Nanobody design against a Fusobacterium DUF3850 domain-containing protein

The target is a DUF3850 domain-containing protein from Fusobacterium, or one domain of it: MKQVITFKSNPDYYEKEKLGLKCNTVRVFELCDDREYILRDIMSEEIKKEDVVLKIENNETGETFERMISDLTFFATNGVEIYVISWIHKDEVV

The starting nanobody, numbered sequentially like the target, is: QVQLVESGGGLVQAGGSLRLSCAASGSKIEYRIVGWYRQAPGKQRELVAAIKGLLPPEYADSVKGRFTLSRDNAKNTVYLQMNSLKPEDTAVYYCNVPKRPDYWGQGTQVTVSS

Co-folded model of the target and the binder:
């Protein structure tokens, strides 16, 4: 069973993300965020990134799409930990 | 399966020093949040120090300046250097990785005699 982590985007970013014009999200997490724990599980090699599904949600409409993680970068600057979570674009051809 | 094994506890006189170790297996601790907690008899478990991924360690006020937390990624181990020990530092010390569910070690006893 794959784990799902959901990121909300404003409508303009959501459309670019869905269309493949933007294939990442950059996040800073508040304390005790379950999504951060899962990302750290990947970094710590407890789980594989292929076992996690990214769900991107339009924060106004509630529409979603799902992607596979292609890359996960984690670094610190100015006392803040920053995650760059990248995915593989999936064409939505019907 | 993740396991945490604490070591380095013992009996020491006030003003002395000890170094606790938390050796991890089944998870690379380089990017983990790792905390040290302690529990004295009849008291609630309290946070002593935590190291948060790539950020500097944080300390409880009661131990600032006396305790130093460090990490050795090659040995997959976190250390708590405890200096200027006081009788009130007497407790069982536990290593913790906060996640769902949390991982805890079995603890190591530290006893500081006056």
């Amino acid at each position: 069973m794959k784990q799902v982590i959901t990121f909300k985007s404003n409508p303009d970013y959501y459309e670019k993300e869905k269309l493949g014009l933007k294939c990442n999200t950059v996040r800073v997490f508040e304390l005790c965020d379950d999504r951060e724990y899962i990302l750290r599980d990947i970094m710590s090699e407890e789980i594989k990134k292929e076992d996690v599904v990214l769900k991107i949600e339009n924060n106004e409409t509630g529409e979603t799409f799902e992607r596979m993680i292609s890359d996960l970068t984690f670094f610190a600057t100015n006392g803040v930990e920053i995650y760059v979570i990248s995915w593989i674009h999936k064409d939505e051809v019907v | 399966q993740v396991q945490l094994v604490e070591s380095g506890g013992g009996l020491v006189q006030a003003g002395g020093s000890l170094r606790l170790s938390c050796a991890a297996s089944g998870s690379k601790i380089e990017y983990r949040i790792v905390g040290w907690y302690r529990q004295a008899p009849g008291k609630q478990r309290e946070l002593v120090a935590a190291i948060k991924g790539l950020l500097p360690p944080e300390y409880a006020d009661s131990v600032k300046g006396r305790f130093t937390l460090s990490r050795d990624n090659a040995k997959n181990t976190v250390y708590l250097q405890m200096n200027s020990l006081k009788p009130e530092d007497t407790a069982v010390y536990y290593c913790n990785v906060p996640k769902r569910p949390d991982y805890w070690g079995q603890g190591t006893q530290v006893t500081v005699s006056s």

All structures and binding changes here are computed predictions, not measurements.

The first step combines p.Gly26Lys, p.Lys99Leu and p.Arg100Lys, and scores below the starting design. Originally, the binder's CDR3 forms salt bridges from Lys99 to target Asp41 and Glu46 and from Arg100 to target Asp34, while Gly26 in CDR1 only grazes Glu46. The variant has no reliable pose. Leucine cannot pair with acids, which makes it a suspect, but the edits cannot be separated.

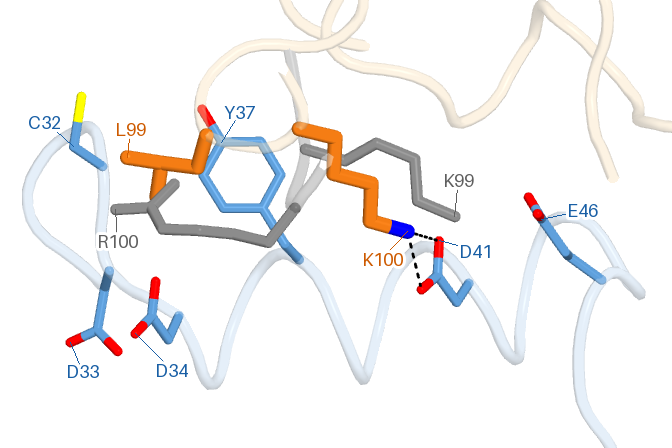
Edits p.Arg100Lys and p.Lys99Leu near target Asp34, Tyr37, Asp41 and Glu46, with old side chains gray, new ones orange and target residues blue. In every panel, a dashed line is a polar contact in that particular model; the text counts only contacts that most of the models share.

Next, p.Arg32Tyr in CDR1 gives lower predicted affinity than the start. Binder Arg32 bridges to target Asp41 and Glu46, hydrogen bonds to Ser44 and lies against Arg40. With tyrosine, the complex cannot be modelled with confidence, so in this sequence the neutral ring seems unable to replace those interactions.

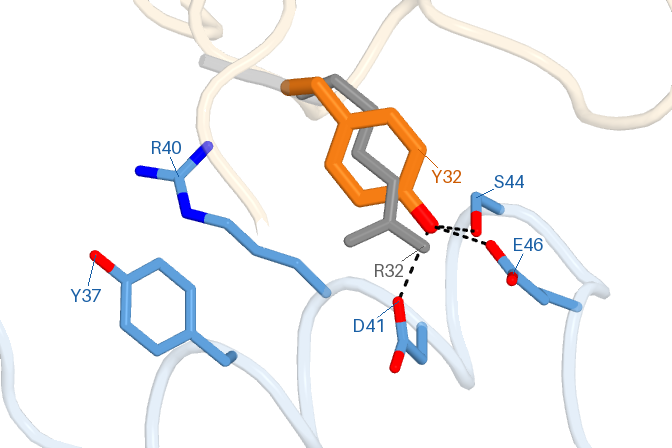
Edit p.Arg32Tyr with target Tyr37, Arg40, Asp41, Ser44 and Glu46.

Taken alone, p.Arg100Lys scores about level with the start and is not kept. Lysine preserves the salt bridge to target Asp34 and the packing on Tyr37, so either long, positive side chain appears to serve. This points to the other edits, or the combination, as the trouble in the first step.

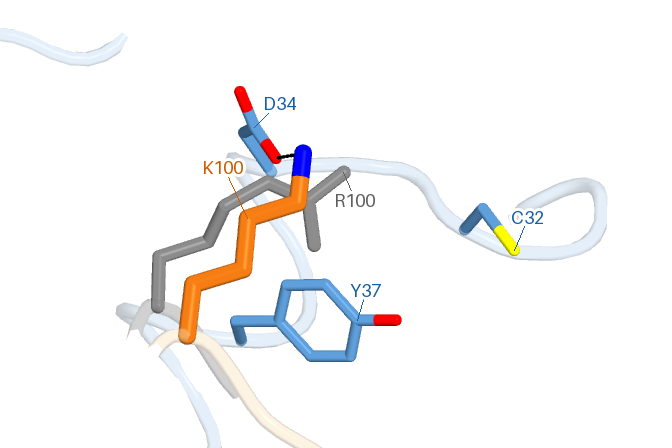
Edit p.Arg100Lys with target Cys32, Asp34 and Tyr37.

In CDR2, p.Gly53Pro is favored by the calculation and becomes the best design so far. Glycine only brushes target Arg40 and Glu81, whereas proline packs against Arg40 and Phe74. Binder Leu54 gains packing on Glu81, and Tyr31 and Arg32 on Ser44, although Lys28 loses a backbone hydrogen bond to Ser44. The small ring probably fills spare room and may also stiffen the loop.

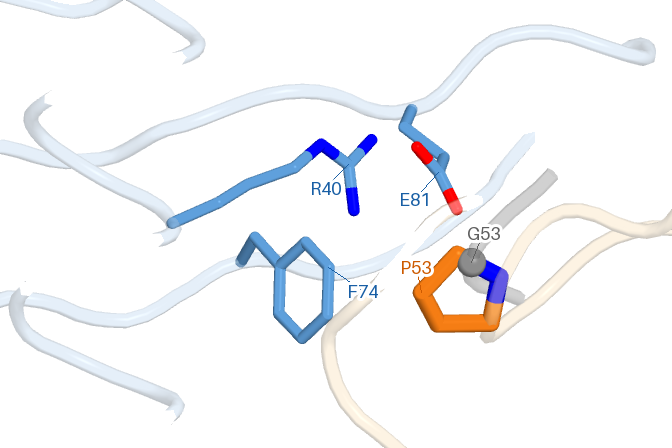
Edit p.Gly53Pro with target Arg40, Phe74 and Glu81.

With Pro53 in place, p.Arg100Met is expected to reduce affinity and is dropped. Methionine still rests on target Tyr37 but cannot form the salt bridge to Asp34. Since lysine is tolerated here, the positive charge seems to matter beyond side-chain length.

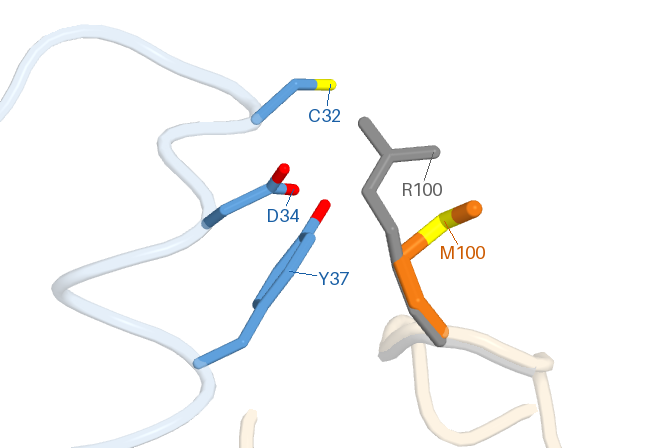
Edit p.Arg100Met with target Cys32, Asp34 and Tyr37.

The CDR3 edit p.Pro98Asp scores far below the best design so far. Binder Pro98 makes only a glancing contact with target Tyr37, yet the variant has no dependable pose. That small contact does not explain the loss; loop shape or the added charge may be involved.

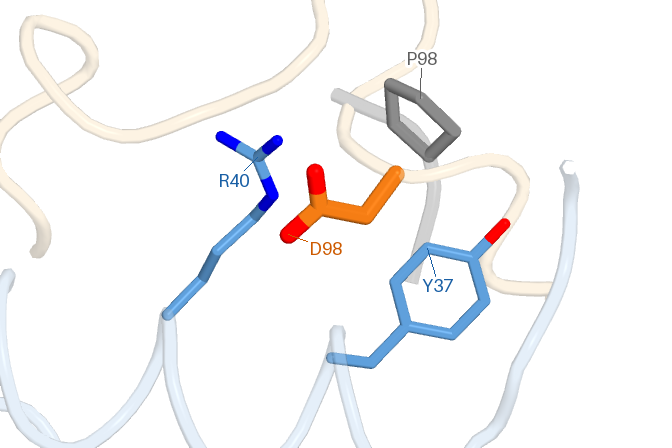
Edit p.Pro98Asp with target Tyr37 and Arg40.

Back in CDR1, p.Tyr31Asn is strongly disfavored by the calculation. Binder Tyr31 packs against target Met43, Ser44 and Phe74, and its backbone hydrogen bonds to Arg40. No trustworthy pose emerges with asparagine, which is probably too small and polar to cover the methionine and phenylalanine.

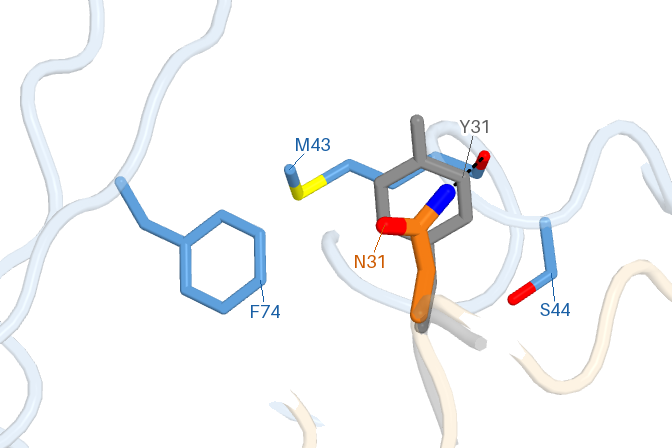
Edit p.Tyr31Asn with target Met43, Ser44 and Phe74.

With p.Arg32Ser, predicted affinity is much lower. Serine only skims target Arg40, giving up the arginine's salt bridges to Asp41 and Glu46 and its hydrogen bonds to Ser44 and the Arg40 backbone. Binder Lys99 also loses packing on Tyr37, and Tyr103 a hydrogen bond to Glu46. A short side chain apparently cannot span this part of the target.

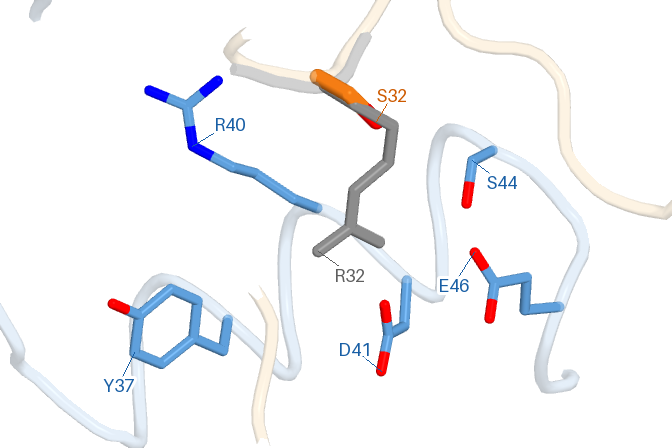
Edit p.Arg32Ser with target Tyr37, Arg40, Asp41, Ser44 and Glu46.

At the neighboring position, p.Ile33Arg is inferior by the score. Isoleucine packs on target Arg40; arginine gains salt bridges to Glu36 and Glu81 but puts its positive charge close to Arg40. Binder Leu54 loses its backbone hydrogen bond to Glu81, and Arg32 its bond to the Arg40 backbone. Repulsion and disturbed neighbors plausibly outweigh the new ion pairs.

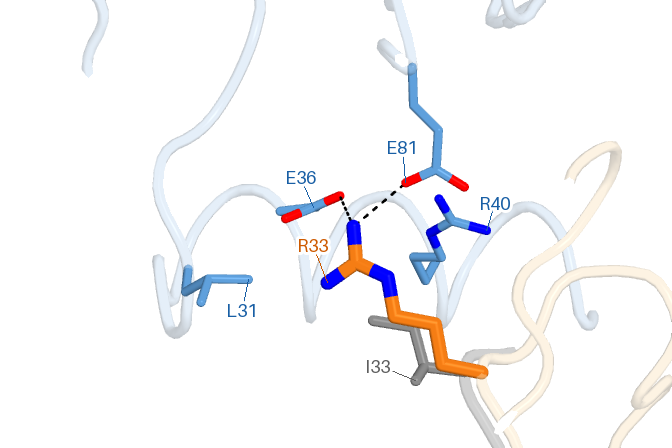
Edit p.Ile33Arg with target Leu31, Glu36, Arg40 and Glu81.

The edit p.Pro53His scores below the best design so far, so proline stays. Histidine keeps the contact with target Phe74 but not with Arg40. The larger, more polar ring may fit less well, and it lacks proline's backbone restraint.

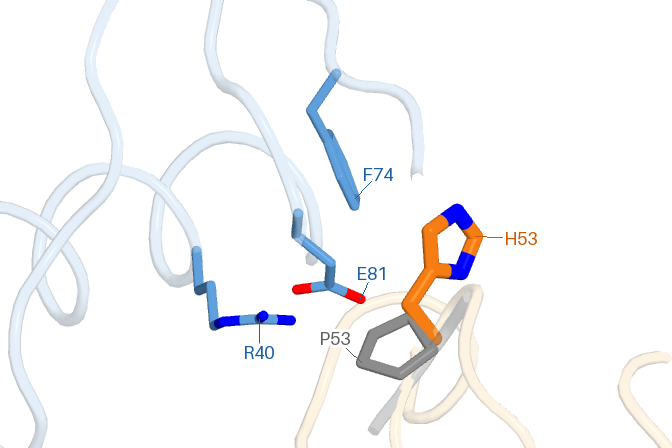
Edit p.Pro53His with target Arg40, Phe74 and Glu81.

The next step combines p.Lys28Thr, p.Arg32Tyr and p.Pro98Asp, and is expected to enhance affinity greatly. All three join Pro53 in the best design so far. Binder Tyr32 packs on target Arg40 and Ser44 and hydrogen bonds to Asp41, replacing the arginine's salt bridges. Asp98 packs on and hydrogen bonds to target Tyr37, which proline hardly reached. Thr28 only grazes Ser44, giving up the lysine's backbone hydrogen bond there and its salt bridge to Glu45. Binder Val2 and Ser27 also lose packing on Glu46.

Both Tyr32 and Asp98 are disfavored when introduced singly, so their value depends on context. One possibility is that an acid at position 98 interferes with Arg32 but suits a neutral tyrosine. The contacts do not establish this, and no single edit can claim the gain.

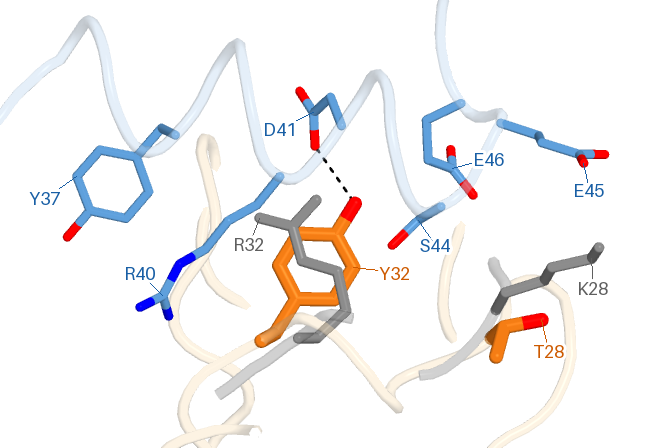
Edits p.Arg32Tyr and p.Lys28Thr with target Tyr37, Arg40, Asp41, Ser44, Glu45 and Glu46.

On this new background, p.Lys52Arg in CDR2 leaves predicted affinity about unchanged and is not adopted. Arginine keeps the lysine's packing on target Glu81 and adds a salt bridge to it, while binder Lys99 gains one to Asp41. The arginine also approaches target Arg40, where repulsion may cancel the benefit.

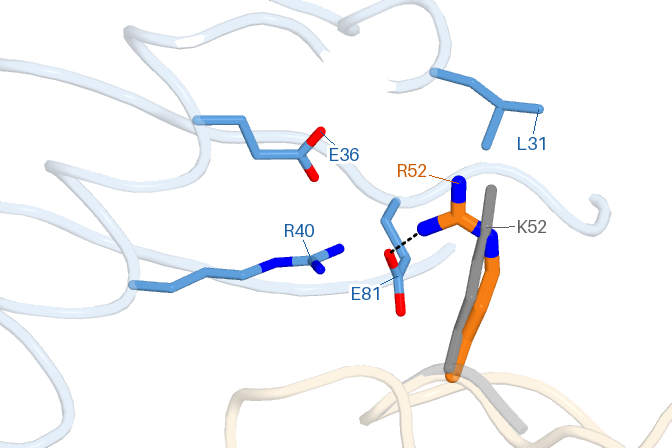
Edit p.Lys52Arg with target Leu31, Glu36, Arg40 and Glu81.

Further along CDR2, p.Leu55Tyr is far inferior by the score. Leucine packs on target Gly79 and Glu81. Tyrosine contacts Ala76 and Gly79 and hydrogen bonds to the Val80 backbone, but leaves Glu81. Binder Lys52 and Leu54 lose their Glu81 contacts too, including Leu54's backbone hydrogen bond, suggesting that the bulky ring displaces the loop.

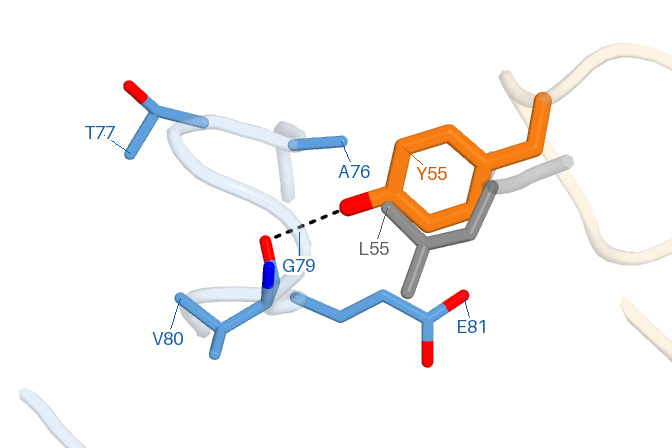
Edit p.Leu55Tyr with target Ala76, Thr77, Gly79, Val80 and Glu81.

Together, p.Tyr32Asn, p.Ile33Tyr and p.Leu55His are strongly disfavored by the calculation. They replace two binder residues that pack on target Arg40 and one that packs on Gly79 and Glu81. The resulting pose is too uncertain to interpret, and the loss cannot be assigned to one edit.

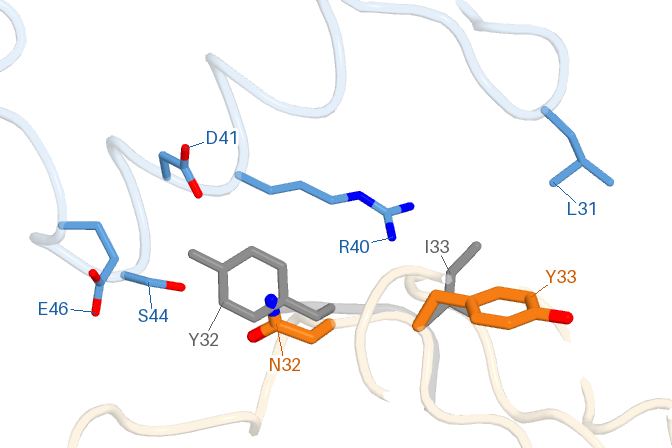
Edits p.Tyr32Asn and p.Ile33Tyr, laid onto the earlier design's pose, with target Leu31, Arg40, Asp41, Ser44 and Glu46.

Combining p.Thr28Lys, p.Ile33Ala and p.Pro53Phe gives much lower predicted affinity. The restored Lys28 only brushes target Ser44 and Glu45, without its former salt bridge, and Ala33 retains little of isoleucine's contact with Arg40. Phe53 keeps the packing on Phe74 and adds a backbone hydrogen bond to Glu81, but binder Leu54 loses its packing there. Thinner packing is a plausible cause, though the edits are not isolated.

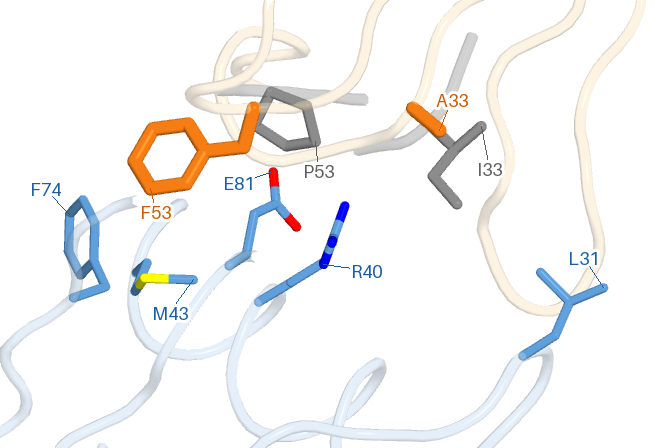
Edits p.Pro53Phe and p.Ile33Ala with target Leu31, Arg40, Met43, Phe74 and Glu81.

The step with p.Pro53Val, p.Leu55Met and p.Arg100Tyr scores far below the best design so far. Val53 and Met55 contact the same target residues as their predecessors. Tyr100 still packs on Tyr37 but loses the arginine's hydrogen bond to it and the salt bridge to Asp34. That echoes the methionine result, but binder Tyr31 also loses Phe74 and Leu54 its packing on Glu81, so the cause may be shared.

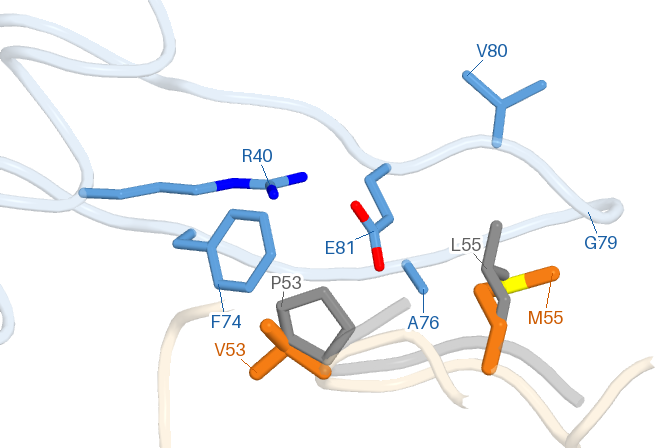
Edits p.Leu55Met and p.Pro53Val with target Arg40, Phe74, Ala76, Gly79, Val80 and Glu81.

The reversion p.Asp98Pro is expected to reduce affinity sharply. Proline loses the hydrogen bond and most of the packing with target Tyr37, and binder Ile33 comes away from Arg40. A salt bridge from Lys99 to Asp41 evidently does not compensate. This isolates Asp98 as important alongside Thr28 and Tyr32, although it is disfavored alongside Lys28 and Arg32.

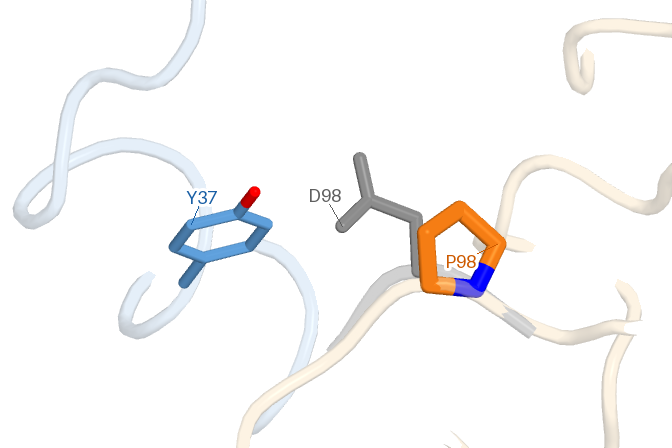
Edit p.Asp98Pro with target Tyr37.

The best design overall carries p.Lys28Thr, p.Arg32Tyr, p.Gly53Pro and p.Pro98Asp. It scores far above the start, with a confidently predicted interface, and its sequence is: QVQLVESGGGLVQAGGSLRLSCAASGSTIEYYIVGWYRQAPGKQRELVAAIKPLLPPEYADSVKGRFTLSRDNAKNTVYLQMNSLKPEDTAVYYCNVDKRPDYWGQGTQVTVSS

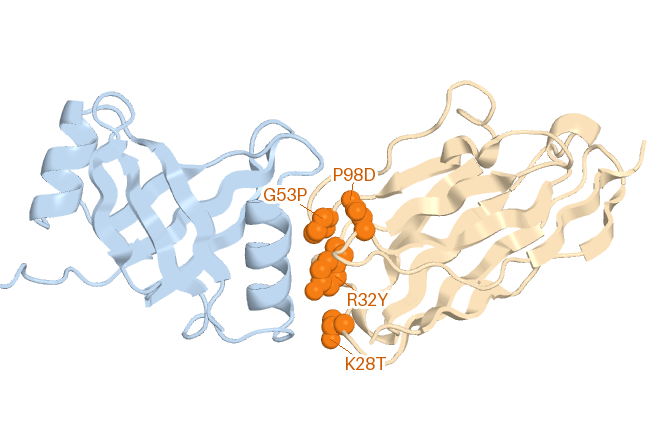
The final complex, with the target pale blue, the binder pale orange and side chains that differ from the start as orange spheres.

Along the target's stretch from Asp34 to Glu46, the predictions favor a positive side chain at binder position 100 for Asp34, Asp98 against Tyr37, and Tyr32 reaching Arg40, Asp41 and Ser44. Thr28, Tyr32 and Asp98 are best carried as a set. Binder Ile33 supplies nonpolar packing on Arg40, while Ser27 and Lys99 engage Glu46, though neither of those two is tested alone. A large aromatic residue at binder position 31 suits target Met43 and Phe74. On the target's strands, the predictions favor Pro53 against Phe74, Leu54 across Phe74, Phe75 and Ala76 with its backbone bonded to Glu81, and Leu55 against Gly79 and Glu81.

They disfavor small polar residues at binder positions 31 and 32, loss of charge at 100, and bulky rings at 53 or 55. Added positive charge near target Arg40 brings no predicted gain even when it makes new salt bridges. An edit disfavored alone can still be favored once other positions change with it.